Student: The target is a eukaryotic protein containing the initiation factor eIF2 gamma C-terminal domain, with this sequence: MLDLFPEVFGELEVNFFLLRRLIGVRTKGSEKQGKVSKLTKGEILMLNIGSMSSGARVIAVKNDLAKLQLTSPVCTSKGEKIALSRRVEKHWRLIGWGMIQAGTTIEVPPCPL

The starting minibinder is: GKSKVEEAAELFSKIADKQAKRYAKKGNPKKAEEILKNFKEFAKFLAELFASDESIKDLKAEAED

Predicted structure:
């Protein structure tokens, strides 16, 4: 029996897109913004998942798909929009965006309505 | 005038459009299509999270390349 309510996930697979340049970060001696490097296995990101947020560790990256292990389980669903941020110069900076393609659920009560 | 969220959403949309064109030129039209599929809703989502006077300045610079 499929549930009609959002599930709680501990791990996500996300289809992502990275910005070219960081918002709010400048190259020394220049007005140009710093560049966004590719995702690296093991790095820690901050995710905004709809109205919720969680830290995440990058477990694997394959082309435009990333497996992310969440530090706090989130109530969400496939197709939900996400924003990805990386810590740069002691602040979380937006590096990209994407959507949830799949996830690994955990055994918890359904999210409150 | 426009709210900060509306302005940021327009700028995120321009950035997404440029990103899609870049993918298409590099021979990845499928990725370009994915970016454009729901770009208005993504732009609004990002704008609601990140709109500010500082971010709008940076988004303008990014949109111009």
């Amino acid at each position: 029996m499929l549930d009609l309510f959002p599930e709680v996930f501990g791990e996500l697979e996300v289809n992502f897109f990275l910005l070219r340049r960081l918002i709010g970060v400048r190259t020394k001696g220049s007005e140009k913004q710093g560049k966004v490097s590719k995702l690296t296995k093991g790095e820690i990101l901050m995710l905004n998942i709809g109205s919720m947020s969680s830290g995440a560790r990058v477990i694997a990256v394959k082309n435009d798909l990333a497996k992310l292990q969440l530090t706090s389980p989130v109530c969400t669903s496939k197709g939900e929009k996400i924003a990805l941020s990386r810590r740069v110069e002691k602040h979380w900076r937006l590096i990209g965006w994407g959507m949830i393609q799949a996830g690994t659920t955990i055994e918890v009560p359904p999210c409150p309505l | 005038g426009k709210s900060k969220v509306e302005e940021a959403a327009e700028l995120f949309s321009k950035i997404a459009d440029k990103q899609a064109k870049r993918y298409a030129k590099k021979g990845n039209p499928k990725k370009a299509e994915e970016i454009l599929k729901n770009f208005k809703e993504f732009a609004k989502f990002l704008a609601e999270l990140f709109a500010s006077d500082e971010s709008i300045k940076d988004l303008k610079a990014e949109a111009e390349d």

Tutor: The structures and binding effects here, however believable, are computed rather than measured.

Student: What does L49A/F50Q/A61V do to the binder?

Tutor: Predicted binding is much weaker. In the binder's second helix, Leu49 originally rests against target Asn48, and Phe50 against target Ala83 and Leu94, while Ala61 in the third helix only grazes the target. The variant has no reliable pose, so its contacts cannot be read. Removing large hydrophobic side chains is a plausible cause, but this step cannot separate the substitutions.

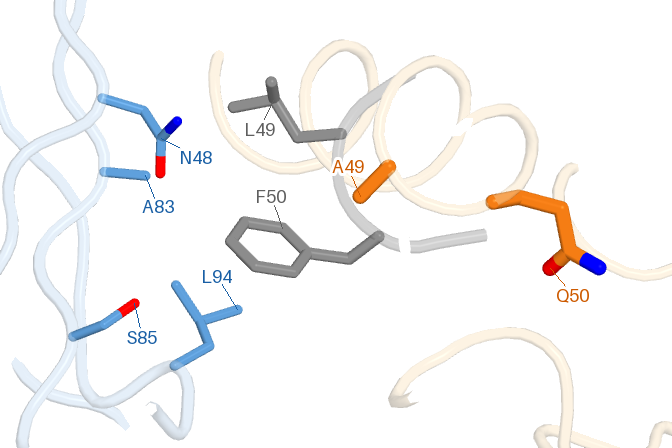
F50Q and L49A are laid onto the earlier pose near target Asn48, Ala83 and Leu94, with old side chains gray, new ones orange and target residues blue. Each close-up shows one of several predicted models, with close polar atoms joined by dashes; the discussion ignores those that don't recur across predictions.

Student: What about E62Y, in the third helix?

Tutor: It scores above the starting design and becomes the current lead. Glu62 lies against target Arg21. Tyr62 keeps that contact, hydrogen-bonds to the Arg21 backbone and extends across target Leu22 and Ile23. An aromatic ring probably suits this greasy loop better than a carboxylate, enough to offset polar contacts lost elsewhere, including binder Asp65's salt bridge to target Arg20.

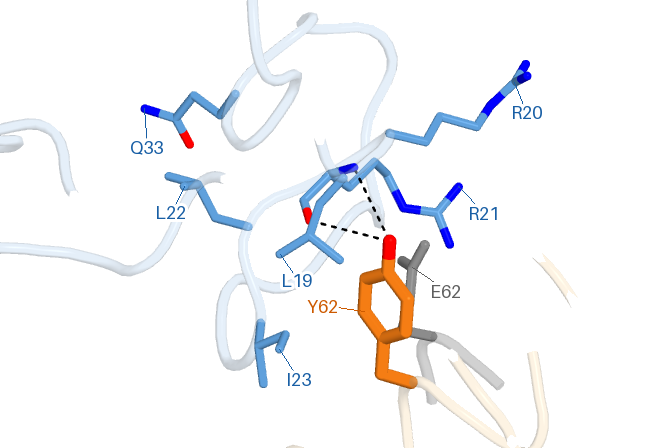
E62Y is shown beside target Arg21, Leu22 and Ile23.

Student: And K31N, in the second helix?

Tutor: It is predicted to bind more weakly than the current lead. Lys31 lies against target Phe17 and forms a salt bridge with target Asp64. The shorter, neutral Asn31 keeps only a hydrogen bond to Asp64. In this setting, that seems too little to replace both the charge pairing and the packing.

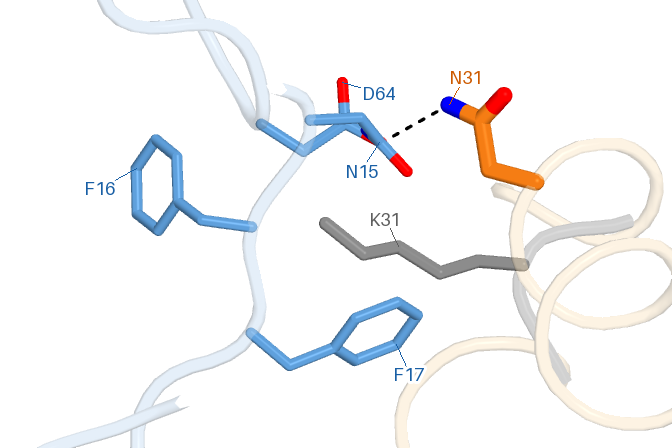
K31N appears with target Phe17 and Asp64.

Student: How does R22K fare in the first helix?

Tutor: Predicted binding is essentially unchanged, so Arg22 stays. Either side chain puts a positive charge near target Arg20, and the swap presumably leaves any repulsion in place.

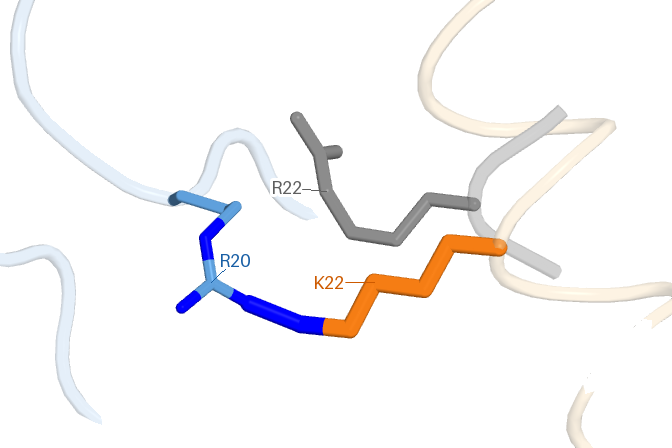
R22K is drawn next to target Arg20.

Student: What happens with F45I?

Tutor: This substitution is predicted to destabilize the complex greatly. From the second helix, Phe45 spreads over target Gly50, Lys81, Ile82 and Ala83, whereas Ile45 reaches only Lys81. New contacts elsewhere do not compensate. Isoleucine is hydrophobic too, so the reach and flat shape of the ring probably matter.

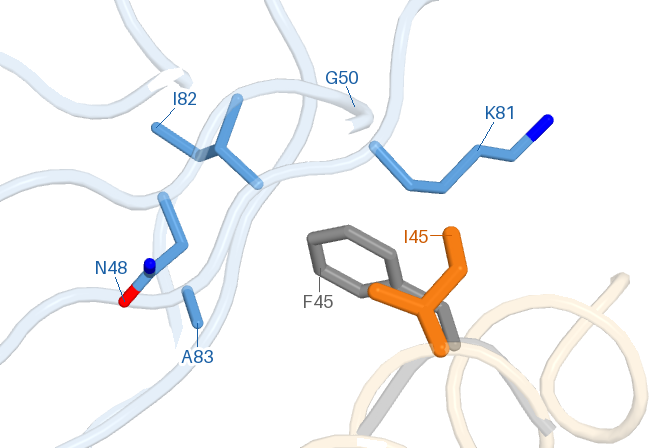
F45I is shown among target Gly50, Lys81, Ile82 and Ala83.

Student: And I35L, in the same helix?

Tutor: Predicted binding is stronger, making this the current lead. Ile35 touches target Phe17, and Leu35 touches both Phe17 and target Trp97. The side chains are the same size, but leucine branches farther from the backbone, which may let it fit against both rings.

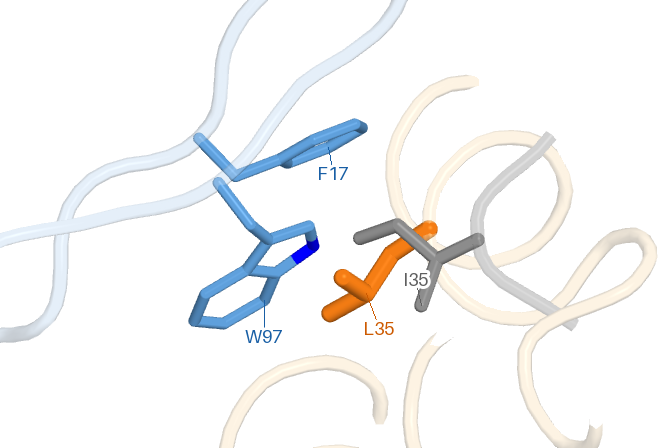
I35L appears beside target Phe17 and Trp97.

Student: What comes of K31N/F39K/F50Y, all in the second helix?

Tutor: The combination scores above the current lead and replaces it. Lys31 by now contacts only target Phe17, while Asn31 packs against target Phe17 and Asp64 and hydrogen-bonds to Asp64 and target Asn15. Lys39 gives up Phe39's contact with target Trp97. Tyr50 stays on target Leu94 but leaves Ala83. Elsewhere, binder Tyr23 gains a hydrogen bond to the target Leu18 backbone, and binder Asn28 one to Asp64.

No single substitution can take the credit. K31N alone scored lower earlier, so either its surroundings now suit it or the others outweigh its cost.

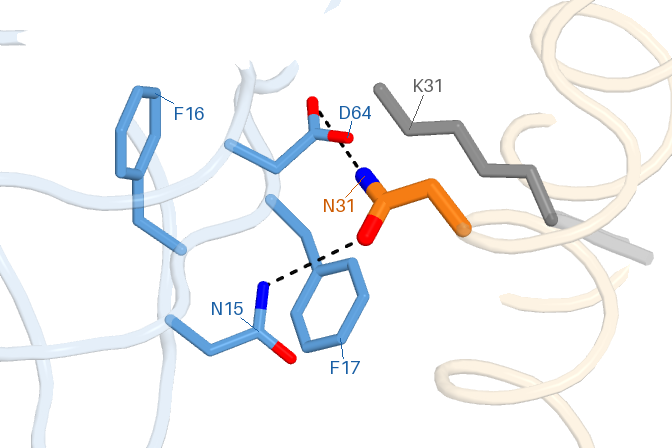
K31N is drawn with target Asn15, Phe17 and Asp64.

Student: What about Y23M/N38D/F42I?

Tutor: That variant is predicted to bind far more weakly. In the first helix, Met23 keeps Tyr23's contact with target Phe17 but cannot make its hydrogen bond to Leu18. In the second, Asp38 gains a salt bridge with target Lys81 while losing target Met99. Ile42 retains target Lys81 and Trp97 but loses Phe42's contacts with Phe17 and Gly98. Binder Asn31 also loses contacts. Together, these losses apparently outweigh the new charge pair.

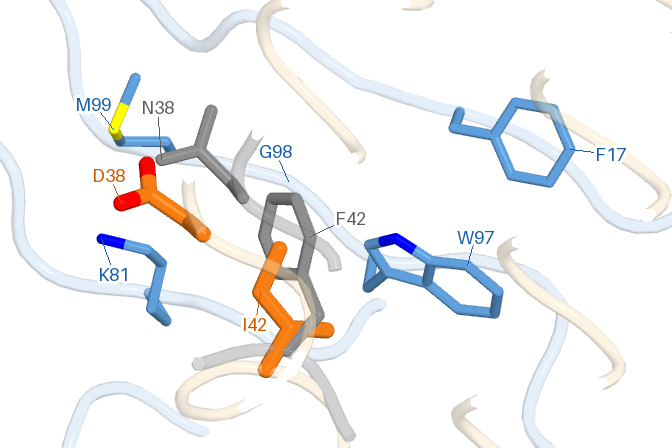
F42I and N38D are shown near target Phe17, Lys81, Trp97 and Met99.

Student: How does A16I/Q19N/A61E do?

Tutor: It is predicted to stabilize the complex and becomes the current lead. In the first helix, Ala16 only brushes target Trp97, while the larger Ile16 packs against it. Asn19 preserves Gln19's hydrogen bond to the target Leu18 backbone and also meets Trp97. Neither Ala61 nor Glu61 makes lasting contact. Binder Leu46 gains target Leu94, and binder Tyr50 hydrogen-bonds to target Ser85. Fuller coverage of Trp97 may help, though the substitutions are not separated.

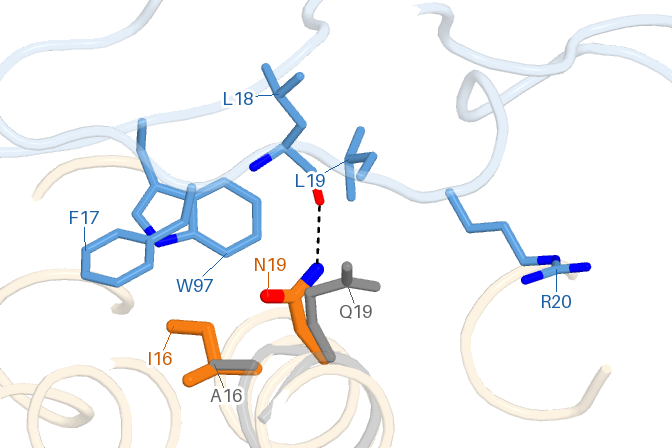
Q19N and A16I appear with target Leu18 and Trp97.

Student: And L35F/L46F/Y50F, in the second helix?

Tutor: It scores far below the current lead. Phe35 adds target Gly98 and Met99 to Leu35's contacts. Phe46 stays on target Trp97 but trades Leu94 for Ala83. Phe50 keeps Leu94 but lacks the hydroxyl that bonds to target Ser85. Binder Glu34 and Phe42 lose target Phe17, so the added bulk may shift how the helix sits.

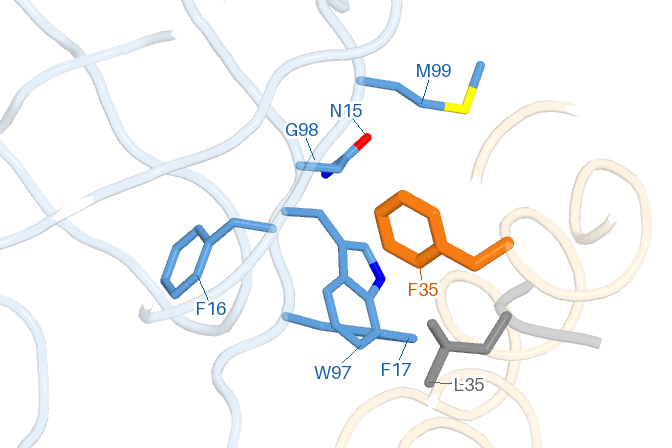
L35F is drawn among target Phe17, Trp97, Gly98 and Met99.

Student: What does Y50A do?

Tutor: Predicted binding becomes much weaker. Tyr50 packs against target Leu94 and hydrogen-bonds to target Ser85, whereas Ala50 loses the bond and hardly reaches Leu94. This suggests that the position needs a large side chain.

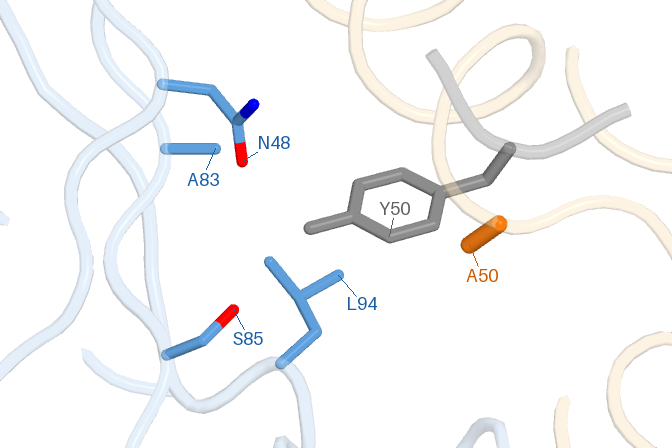
Y50A is shown beside target Ser85 and Leu94.

Student: And L46F by itself?

Tutor: The complex is predicted to be strongly destabilized. Again, Phe46 touches target Ala83 and Trp97 in place of Leu46's Leu94 and Trp97, and binder Phe42 loses target Phe17. The first helix gains contacts with Trp97, to no net benefit. The ring probably fits this space poorly. It could explain the earlier drop with L35F/L46F/Y50F, leaving the effects of the other substitutions there uncertain.

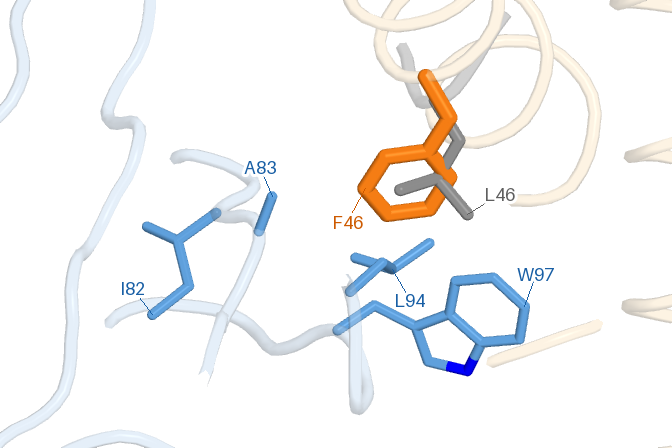
L46F appears with target Ala83, Leu94 and Trp97.

Student: What about E34I, in the second helix?

Tutor: It scores about level with the current lead, so Glu34 stays. Both side chains rest against target Phe17, suggesting that this contact does not need a charge. Binder Tyr50's hydrogen bond to target Ser85 also disappears without an evident net cost, so its ring may matter more than its hydroxyl.

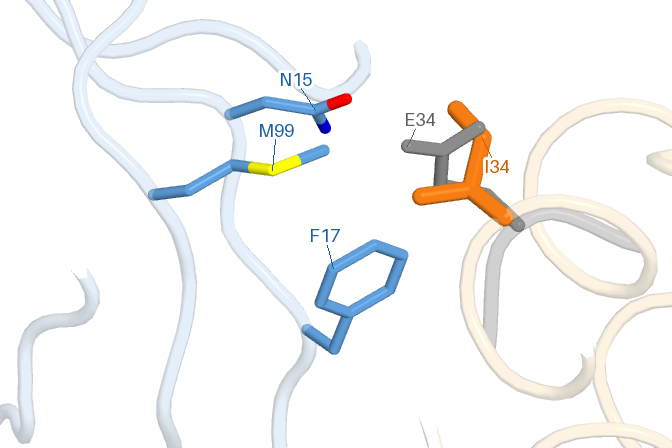
E34I is drawn near target Phe17.

Student: How does N19V turn out?

Tutor: There is little change in predicted binding, and Asn19 is kept. Val19 holds the contact with target Trp97 but loses the hydrogen bond to the target Leu18 backbone. Other contacts come and go, so that bond is either dispensable or compensated for.

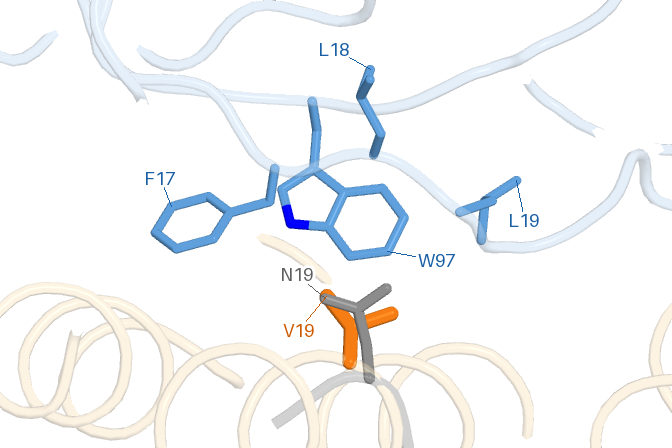
N19V is shown with target Leu18 and Trp97.

Student: And E48K, in the second helix?

Tutor: The variant is predicted to bind about as tightly, leaving the current lead in place. Neither Glu48 nor Lys48 makes steady contact with the target, which likely explains why reversing the charge matters so little.

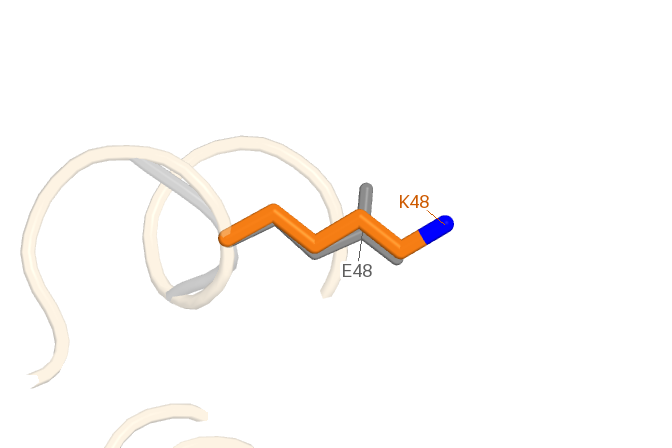
E48K is shown with no target residue close enough to draw.

Student: What happens with L35Y/E41H/D65N?

Tutor: Predicted binding is far weaker. Tyr35 touches target Phe17 and Trp97 as Leu35 does, but binder Glu34 and Phe42 lose Phe17. His41, in the second helix, stays against target Lys81 without Glu41's salt bridge. At the binder's tail, Asn65 loses the salt bridge that Asp65 now makes with target Arg21. Lost charge pairs, crowding or both could be responsible.

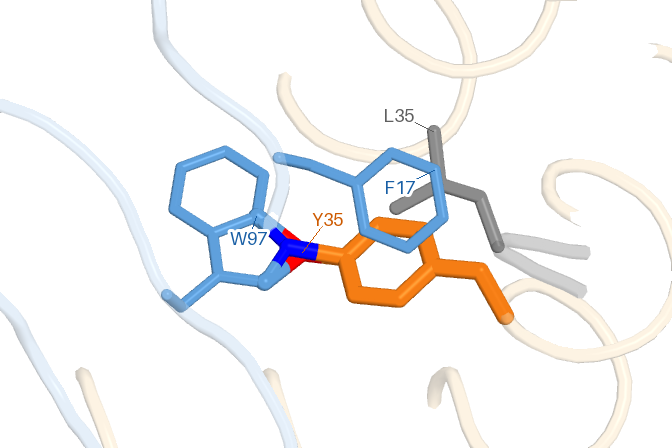
L35Y appears beside target Phe17 and Trp97.

Student: Which design is best overall?

Tutor: The current lead, which carries E62Y, I35L, K31N/F39K/F50Y and A16I/Q19N/A61E. It scores far above the starting design, with a confidently predicted interface. Its sequence is: GKSKVEEAAELFSKIIDKNAKRYAKKGNPKNAEELLKNKKEFAKFLAELYASDESIKDLKEYAED

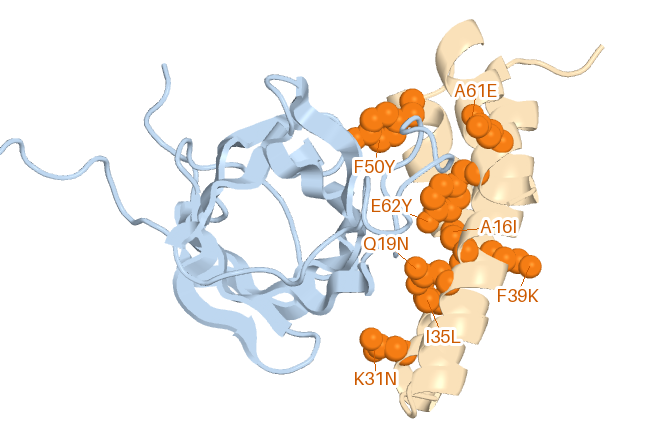
The whole final complex is shown with the target pale blue, the binder pale orange and the side chains that differ from the start as orange spheres.

Student: So what does this target want from a binder?

Tutor: The predictions favor well-fitted hydrophobic side chains along the binder's second helix, facing the target's strands. Single substitutions support Leu35 against target Phe17 and Trp97, Leu46 against Leu94 and Trp97, Phe45 over the stretch from Lys81 to Ala83, and a large ring such as Tyr50 on Leu94. They also support Tyr62, in the third helix, along the target loop from Arg21 to Ile23.

Changed only in combinations, and so less certain, are binder Ile16 and Phe42 on target Trp97, Tyr23 bonding to the target Leu18 backbone, and the acids Glu41 and Asp65 pairing with target Lys81 and Arg21. The value of Asn31 may depend on its surroundings, while binder positions 19, 22, 34 and 48 tolerate the substitutions tried.

The predictions argue against shrinking the rings at 45 and 50 or placing phenylalanine at 46, and more tentatively against aromatics at 35. They favor a side chain that fills its space without disturbing its neighbors' contacts.